The binder in this study covers a mostly helical face of the SAV-6107-like HEPN domain-containing protein from Corynebacterium. That surface mixes charged side chains with hydrophobic ones and takes in a few stretches of loop. The binder itself is a helical minibinder of 77 residues.

Target sequence: MAQGATGSVARMSRSHKGGAVPPETFVIEAERLLELSRTDLVREERLTWAYRAALRAAGAVIQFARKKRRRLPPGSAWEKVRALTGDEEMETWCLRFAPHARLVAQVEMGLVPELSEEQVTEVYQDACNFLDAVRGRVGYLPEVA

Starting binder: DEEVRRILSRLEREFLRIARRRRLNRRQVRIFLRFFYRRFDREVEDARRRGRPLSEDEAIIYFSDFLDTVSAALEDF

The two are predicted to dock like this:
Amino acid sequence: MAQGATGSVARMSRSHKGGAVPPETFVIEAERLLELSRTDLVREERLTWAYRAALRAAGAVIQFARKKRRRLPPGSAWEKVRALTGDEEMETWCLRFAPHARLVAQVEMGLVPELSEEQVTEVYQDACNFLDAVRGRVGYLPEVA
Amino acid sequence: DEEVRRILSRLEREFLRIARRRRLNRRQVRIFLRFFYRRFDREVEDARRRGRPLSEDEAIIYFSDFLDTVSAALEDF
């Protein structure tokens, strides 16, 4: 057979599943980033990890509430949460995270020379509490040891 | 690789729409793009380290907030 080996191409292919990332994946990612926030020695990094974890938790809500929709609502992650859920609990969380989003952006741009531990702790605590609420909403139950 | 480029192009289009809405000037756009590309590279690398590439859903969710929030912060300058 003069046409090269047929098996070599099949071994390099990667399966791509189009479609939505499941809510569980976002919860696992949020948990991972909260651990990074807890252990990072750099205050600004701890803040950023905590906020990014909250975004993963929001992603879990978004993916759970979108169900089979292909198109996500426009706007920020928080605006997507509001559009897809429509309930007061999620609205309260979205409002709570708005100033945190601004703080993180300012810190990343170098505009907050005196970031305090209290500011970081508040974002971290809010992210942990939000993730707890999200676990309950999307039905993710960590295994009991 | 091609998925990362497609994701990047989509995020750039969304940024341009936001920048126009907020009337960012050229300097503000340049500053934004520096922070955007730095964060994008970090998210791509973080995804590679976890063993699963960054998906379009993840990028849209993680960066739509970043795009809006950073552009708002730039309005002060």

Every structure and binding outcome here is a computational prediction, and none comes from an assay. Each design changes the best binder so far, called the parent sequence, and is compared with it. Changes always refer to binder positions.

## F35A+D46T

Does F35A+D46T help, hurt or make no difference? It is predicted to help, and the pair enters the parent sequence.

Both positions lie on the binder's second helix. F35 rests against target E108 and M109, while the smaller alanine keeps only M109. D46 forms a salt bridge with target R32 but also sits near the acidic target E29. Neutral threonine gives up both the attraction and the repulsion, and hydrogen bonds to target R52. Relief from that repulsion may contribute, though neither change is tested alone.

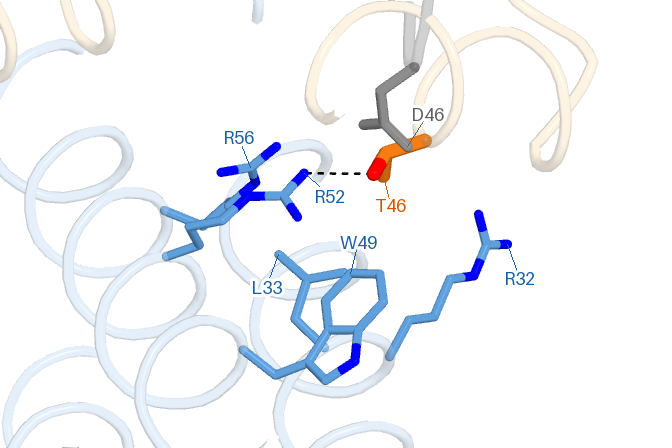
D46T near target R32, W49, R52 and R56, with the old side chain in gray, the new one in orange and target residues in blue. These views use one predicted model apiece and draw its polar contacts as dashes; the text goes by what most predictions agree on, which may be fewer bonds.

## A35F+I61A

If the A35F+I61A variant were made, would it lose grip on the target? Yes, its modelled grip loosens greatly, so the parent sequence stays.

Restoring F35 recovers the contact with target E108. On the third helix, I61 nestles against target G59, I62 and L72, whereas alanine only grazes G59 and A77. Glycine has no side chain, so target G59 leaves room for a neighbor to fill, and alanine is probably too short. With two changes, this design cannot assign the blame.

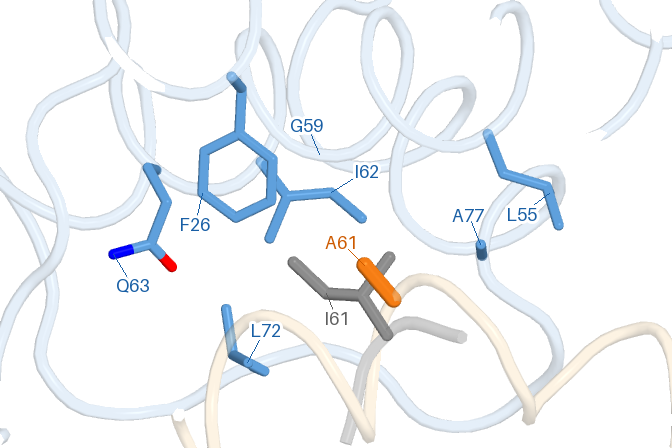
I61A among target F26, G59, I62, L72 and A77.

## R39Y+S64A

Might R39Y+S64A be expected to bind more poorly? Yes, much poorer binding is expected, and neither change is kept.

On the second helix, R39 forms a salt bridge with target E108. Tyrosine loses it and lies against target R52, making a backbone hydrogen bond. On the third helix, S64 hydrogen bonds to target K80 and the backbone of G75, while alanine simply touches target S76. Both changes remove polar pairings, and either could explain the drop.

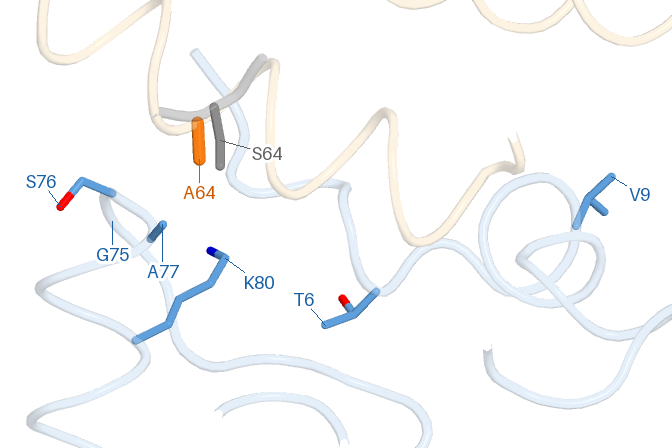
S64A beside target G75, S76, A77 and K80.

## A73L

Suppose A73L were present. Would this be a poorer binder? No, it is predicted to be about as good as before, and the parent sequence stands.

Near the end of the third helix, A73 only skims the target. Leucine reaches far enough to pack against target R102, Q106 and M109, but binder D76 loses its salt bridge to target R102. The gain and loss may cancel.

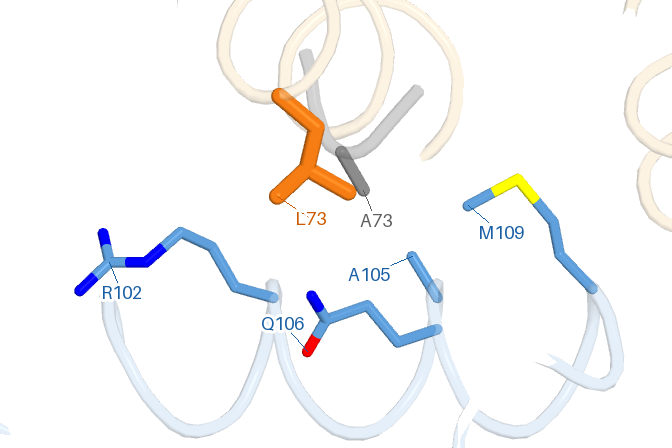
A73L facing target R102, A105, Q106 and M109.

## E43Y

How does E43Y rate: helpful, harmful or neutral? It is predicted to do great harm and is set aside.

E43, on the second helix, forms salt bridges with target R52 and R56. A carboxylate suits these neighboring positive charges, and a bulky, neutral tyrosine cannot balance them. The variant has no reliably modelled placement on the target, so its new contacts are unknown, but the result suggests that E43 is an anchor.

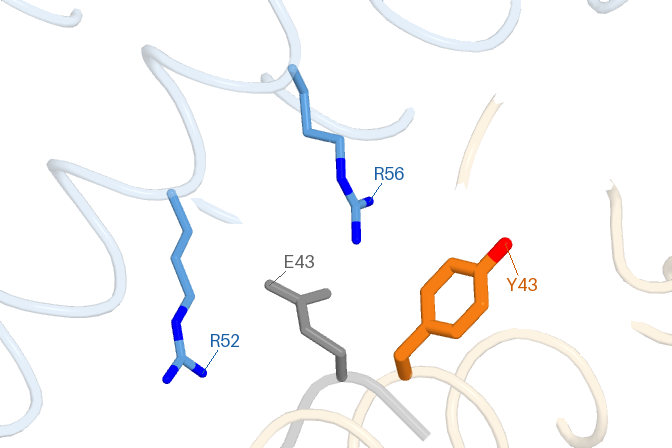
E43Y next to target R52 and R56.

## L74Q

Would the L74Q variant lose its hold on the target? No, the computed hold is about the same, and the change is not adopted.

L74, late in the third helix, leans on target M109. Polar glutamine finds no lasting partner, while binder F32 picks up contact with that methionine. The leucine's packing appears to be replaceable.

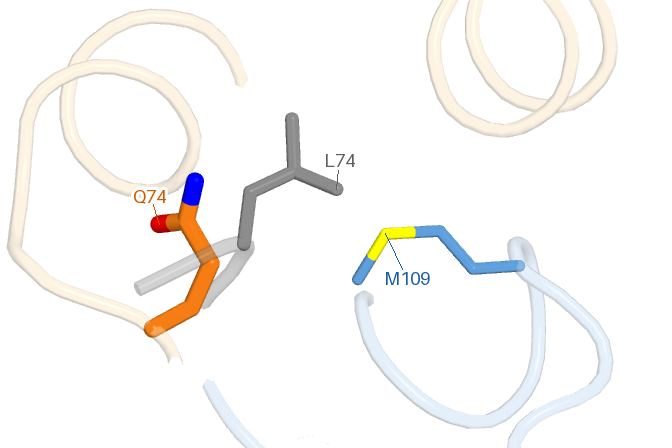
L74Q near target M109.

## V70N

Should we expect poorer binding from V70N? No, it is predicted to bind better, and it joins the parent sequence.

Valine and asparagine at this third-helix position both sit against target A105 and M109, and binder A35 gains a contact with target E108. A polar amide might suit a spot so close to that glutamate, but the contacts do not clearly explain the improvement.

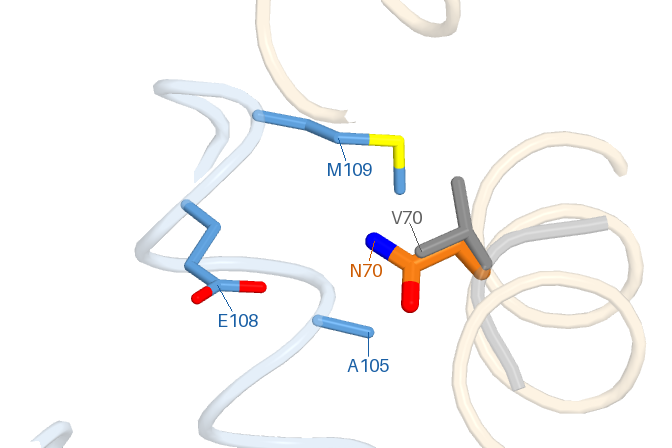
V70N against target A105, E108 and M109.

## R52H+S55T

Suppose the binder carried R52H+S55T. Would it be worse off? No, its predicted binding is about level, so the parent sequence is unchanged.

Both positions lie in the loop before the third helix. Binder R52 forms a salt bridge with target E29, which the shorter, mostly neutral histidine loses. S55 only brushes the target, while threonine, with its extra methyl group, packs against target V21. Together these shifts seem to count for little.

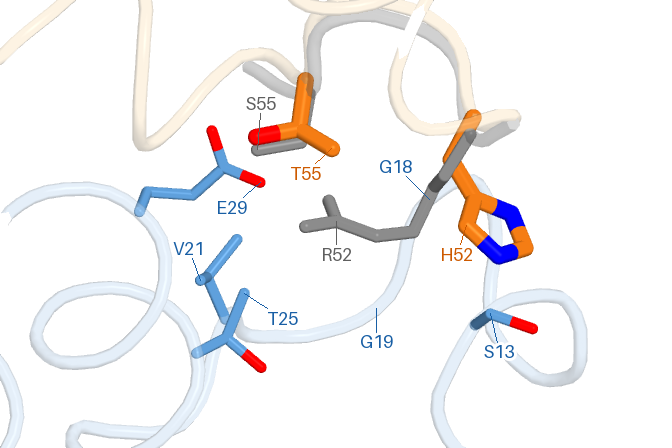
S55T and R52H near target G19, V21, T25 and E29.

## R52H

Does R52H alone help, hurt or do neither? The prediction is neutral, and the change is left out.

The loop again loses its salt bridge to target E29, this time with no threonine to compensate. That bridge therefore looks dispensable, perhaps because water competes well for charges on a loop.

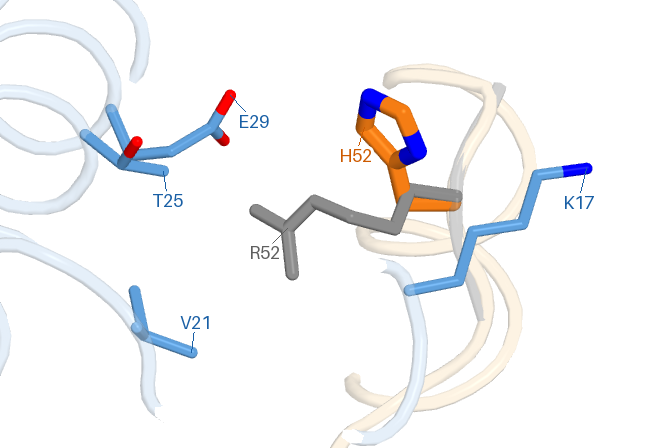
R52H near target V21, T25 and E29.

## S55T+I60D

If S55T+I60D were made, would its grip weaken? No, the modelled grip stays much the same, and the parent sequence remains.

Threonine in the loop now contacts target G19. On the third helix, I60 hardly reaches target L72 and K80, while aspartate forms a salt bridge with the lysine. Meanwhile binder D65 loses contact with target L55 and A77, which may offset the new charge pair.

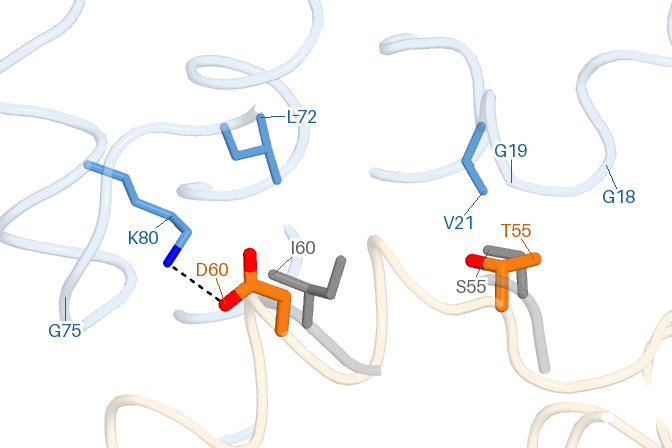
I60D and S55T near target G19, V21, L72 and K80.

## I60D+T69L

Might I60D+T69L bind the target less well? No, similar binding is expected, and neither change carries forward.

D60 again pairs with target K80, and binder D65 again loses target L55 and A77. Farther along the third helix, leucine rests on target A101 just as T69 does. The larger, more hydrophobic side chain finds no new partner.

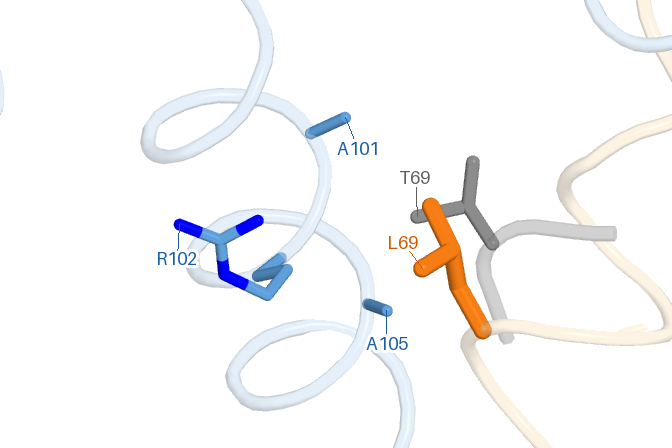
T69L beside target A101, R102 and A105.

## I61A

Suppose I61A were the only change. Would the binder be poorer? Yes, far poorer by prediction, so isoleucine stays.

Packing against target G59, I62 and L72 gives way to a faint touch on target R56, and the binder settles in a different orientation. Trimming this side chain is enough by itself to cause a large predicted loss. I61 probably seats the third helix on this hydrophobic patch.

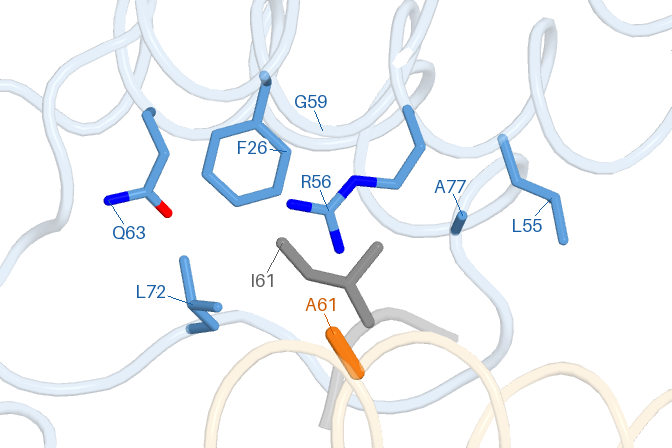
I61A near target F26, R56, G59 and L72.

## R42M+Y62E

Is R42M+Y62E helpful, harmful or neutral? It is predicted to hurt, and the parent sequence holds.

On the second helix, methionine trades R42's salt bridge with target E45 for packing on target T48 and R52. On the third, Y62 lies against target F26, L55 and R56 and hydrogen bonds to the arginine. Glutamate forms a salt bridge with that arginine but loses the packing. The missing ring is a plausible cause, though R42M may share responsibility.

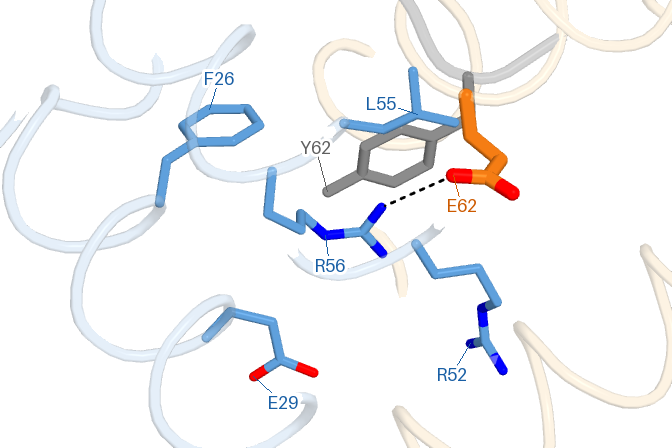
Y62E among target F26, L55 and R56.

## E3Q+I18V

Would E3Q+I18V loosen the binder's grip? No, the predicted grip tightens, and both changes enter the parent sequence.

These positions are on the first helix, and neither has a persistent target contact before or after. Elsewhere, binder S64 regains a hydrogen bond to the backbone of target G75, while binder A35 loses target E108 and M109. Any effect is presumably indirect, and the contacts leave it unexplained.

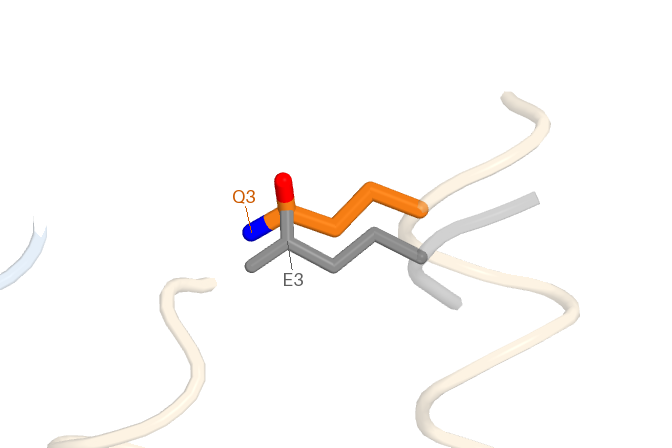
E3Q, with no target residue close enough to be drawn.

## R42K+R52L

Might R42K+R52L be expected to bind more weakly? No, computed binding is similar, and the pair is not retained.

Lysine keeps the positive charge at position 42 and the salt bridge to target E45, adding a backbone hydrogen bond with target R52. Leucine in the binder's loop drops the bridge to target E29, consistent with the tolerance seen for histidine.

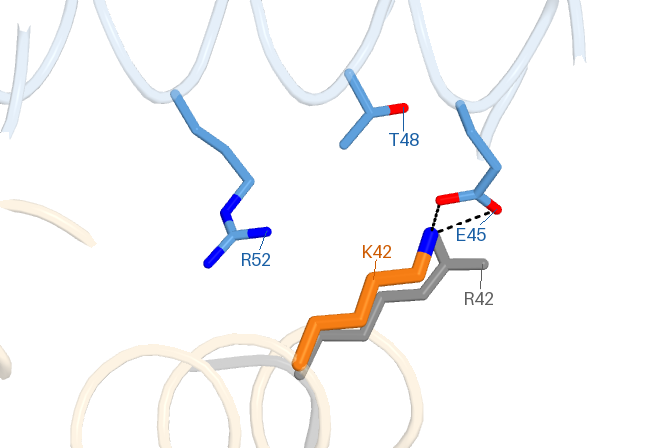
R42K near target E45, T48 and R52.

## D57V

Suppose D57V were introduced. Would binding suffer? No, it is predicted to be about as good, and the parent sequence stays.

Early in the third helix, D57 forms a salt bridge with target R66 and hydrogen bonds to target Q63 and the backbone of V21. Valine retains only packing against V21, while binder I60 gains contact with target L72. Those polar links may barely repay the cost of pulling aspartate out of water.

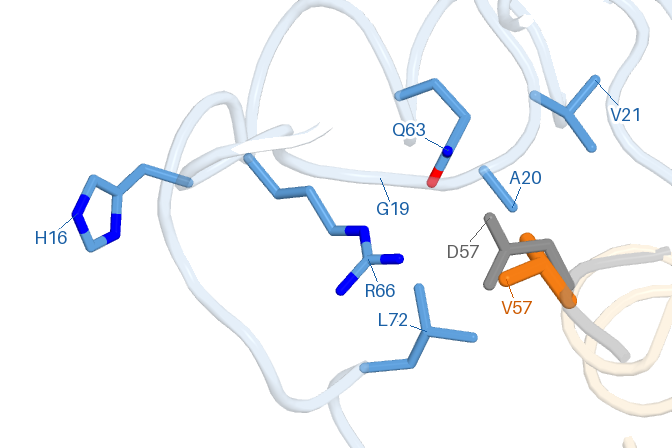
D57V near target V21, Q63, R66 and L72.

## D65E+L74N

Does D65E+L74N help, hurt or leave things level? The prediction is that it hurts, so both changes are dropped.

Midway along the third helix, D65 hydrogen bonds to target Y51 and the backbone of A77, and fits against target L55, S76 and A77. The longer glutamate holds only Y51. N74 loses target M109, as glutamine did without a predicted penalty. That points toward D65E, although it is not tested alone.

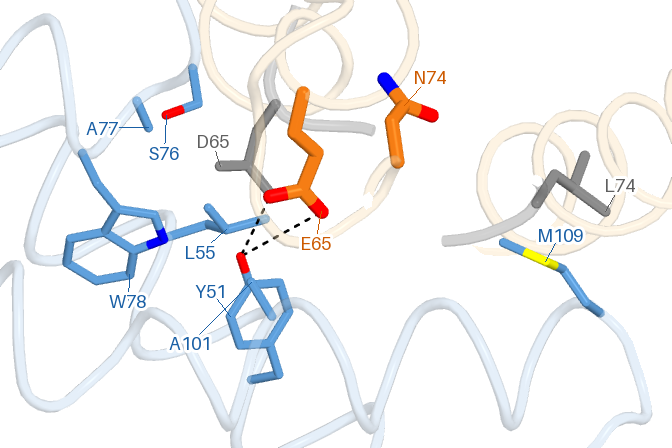
D65E and L74N near target Y51, L55, S76, A77 and M109.

## I61F+N70L

If I61F+N70L were made, would it lose grip? Yes, the modelled grip is far looser, and the parent sequence is kept.

Phenylalanine still contacts target G59 and I62 but exchanges F26 and L72 for A77 and K80. Binder D57 also loses its links to target V21 and Q63. L70 touches target A105 and M109, as asparagine does. The rigid ring may fit poorly where isoleucine sits, but this design also removes the favorable N70, so the cause is uncertain.

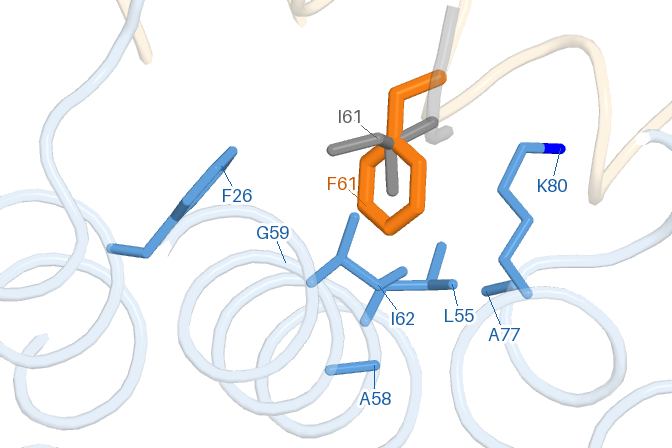
I61F among target F26, G59, I62, A77 and K80.

## E56D+L74M

Might E56D+L74M bind more poorly? No, expected binding is about the same, and the parent sequence is unchanged.

At the start of the third helix, neither acid at position 56 engages the target consistently. Methionine at 74 preserves leucine's hydrophobic contact with target M109. Binder N70 gains a hydrogen bond to target E108, with no evident benefit.

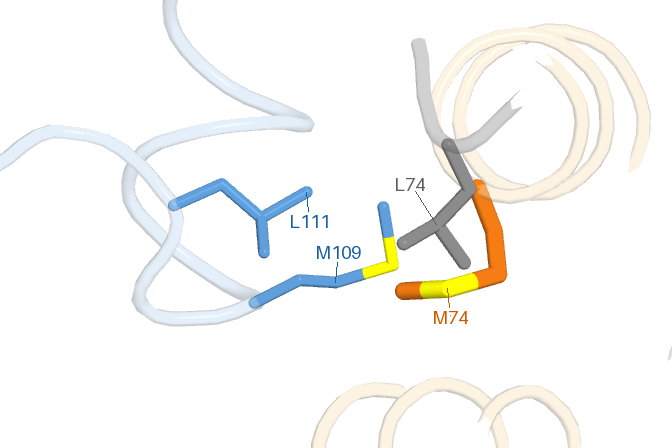
L74M near target M109 and L111.

## What this target wants

The best design combines E3Q+I18V+F35A+D46T+V70N. It is predicted to bind far better than the starting binder, and its interface is modelled with confidence.

Final binder: DEQVRRILSRLEREFLRVARRRRLNRRQVRIFLRAFYRRFDREVETARRRGRPLSEDEAIIYFSDFLDTNSAALEDF

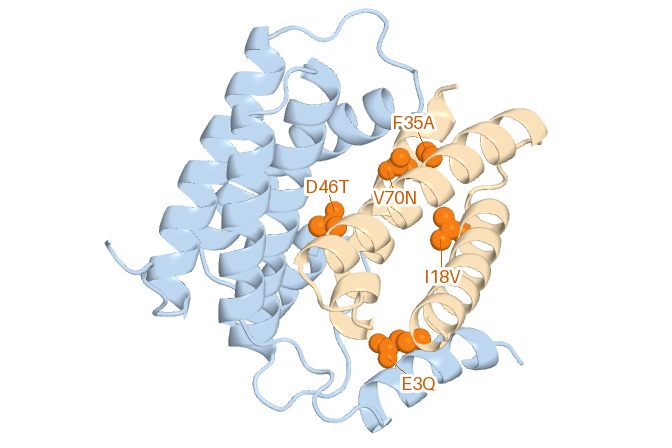
The final complex, with the target in pale blue, the binder in pale orange and side chains that differ from the start as orange spheres.

The predictions favor two anchors most clearly: an acid at binder position 43, facing target R52 and R56, and isoleucine at 61, against target F26, G59, I62 and L72. They also favor asparagine over valine at 70, beside target A105 and M109.

Evidence from paired changes is less certain. It supports an aromatic Y62 over target F26, L55 and R56, a short acid at 65 near target Y51 and A77, and a hydroxyl at 64 for target G75 and K80. Positive charges at 39 and 42 complement target E108 and E45. Alanine at 35 with threonine at 46 is favored as a pair, as is glutamine at 3 with valine at 18, away from the interface.

Binder positions 52, 55, 56, 57, 60, 69, 73 and 74 look more forgiving, and added contacts there bring no predicted gain. The predictions argue against replacing E43 with a neutral aromatic or shrinking I61, and they suggest caution about putting a ring at 61, lengthening D65, removing the ring at 62 or stripping the polar pairings of R39 and S64.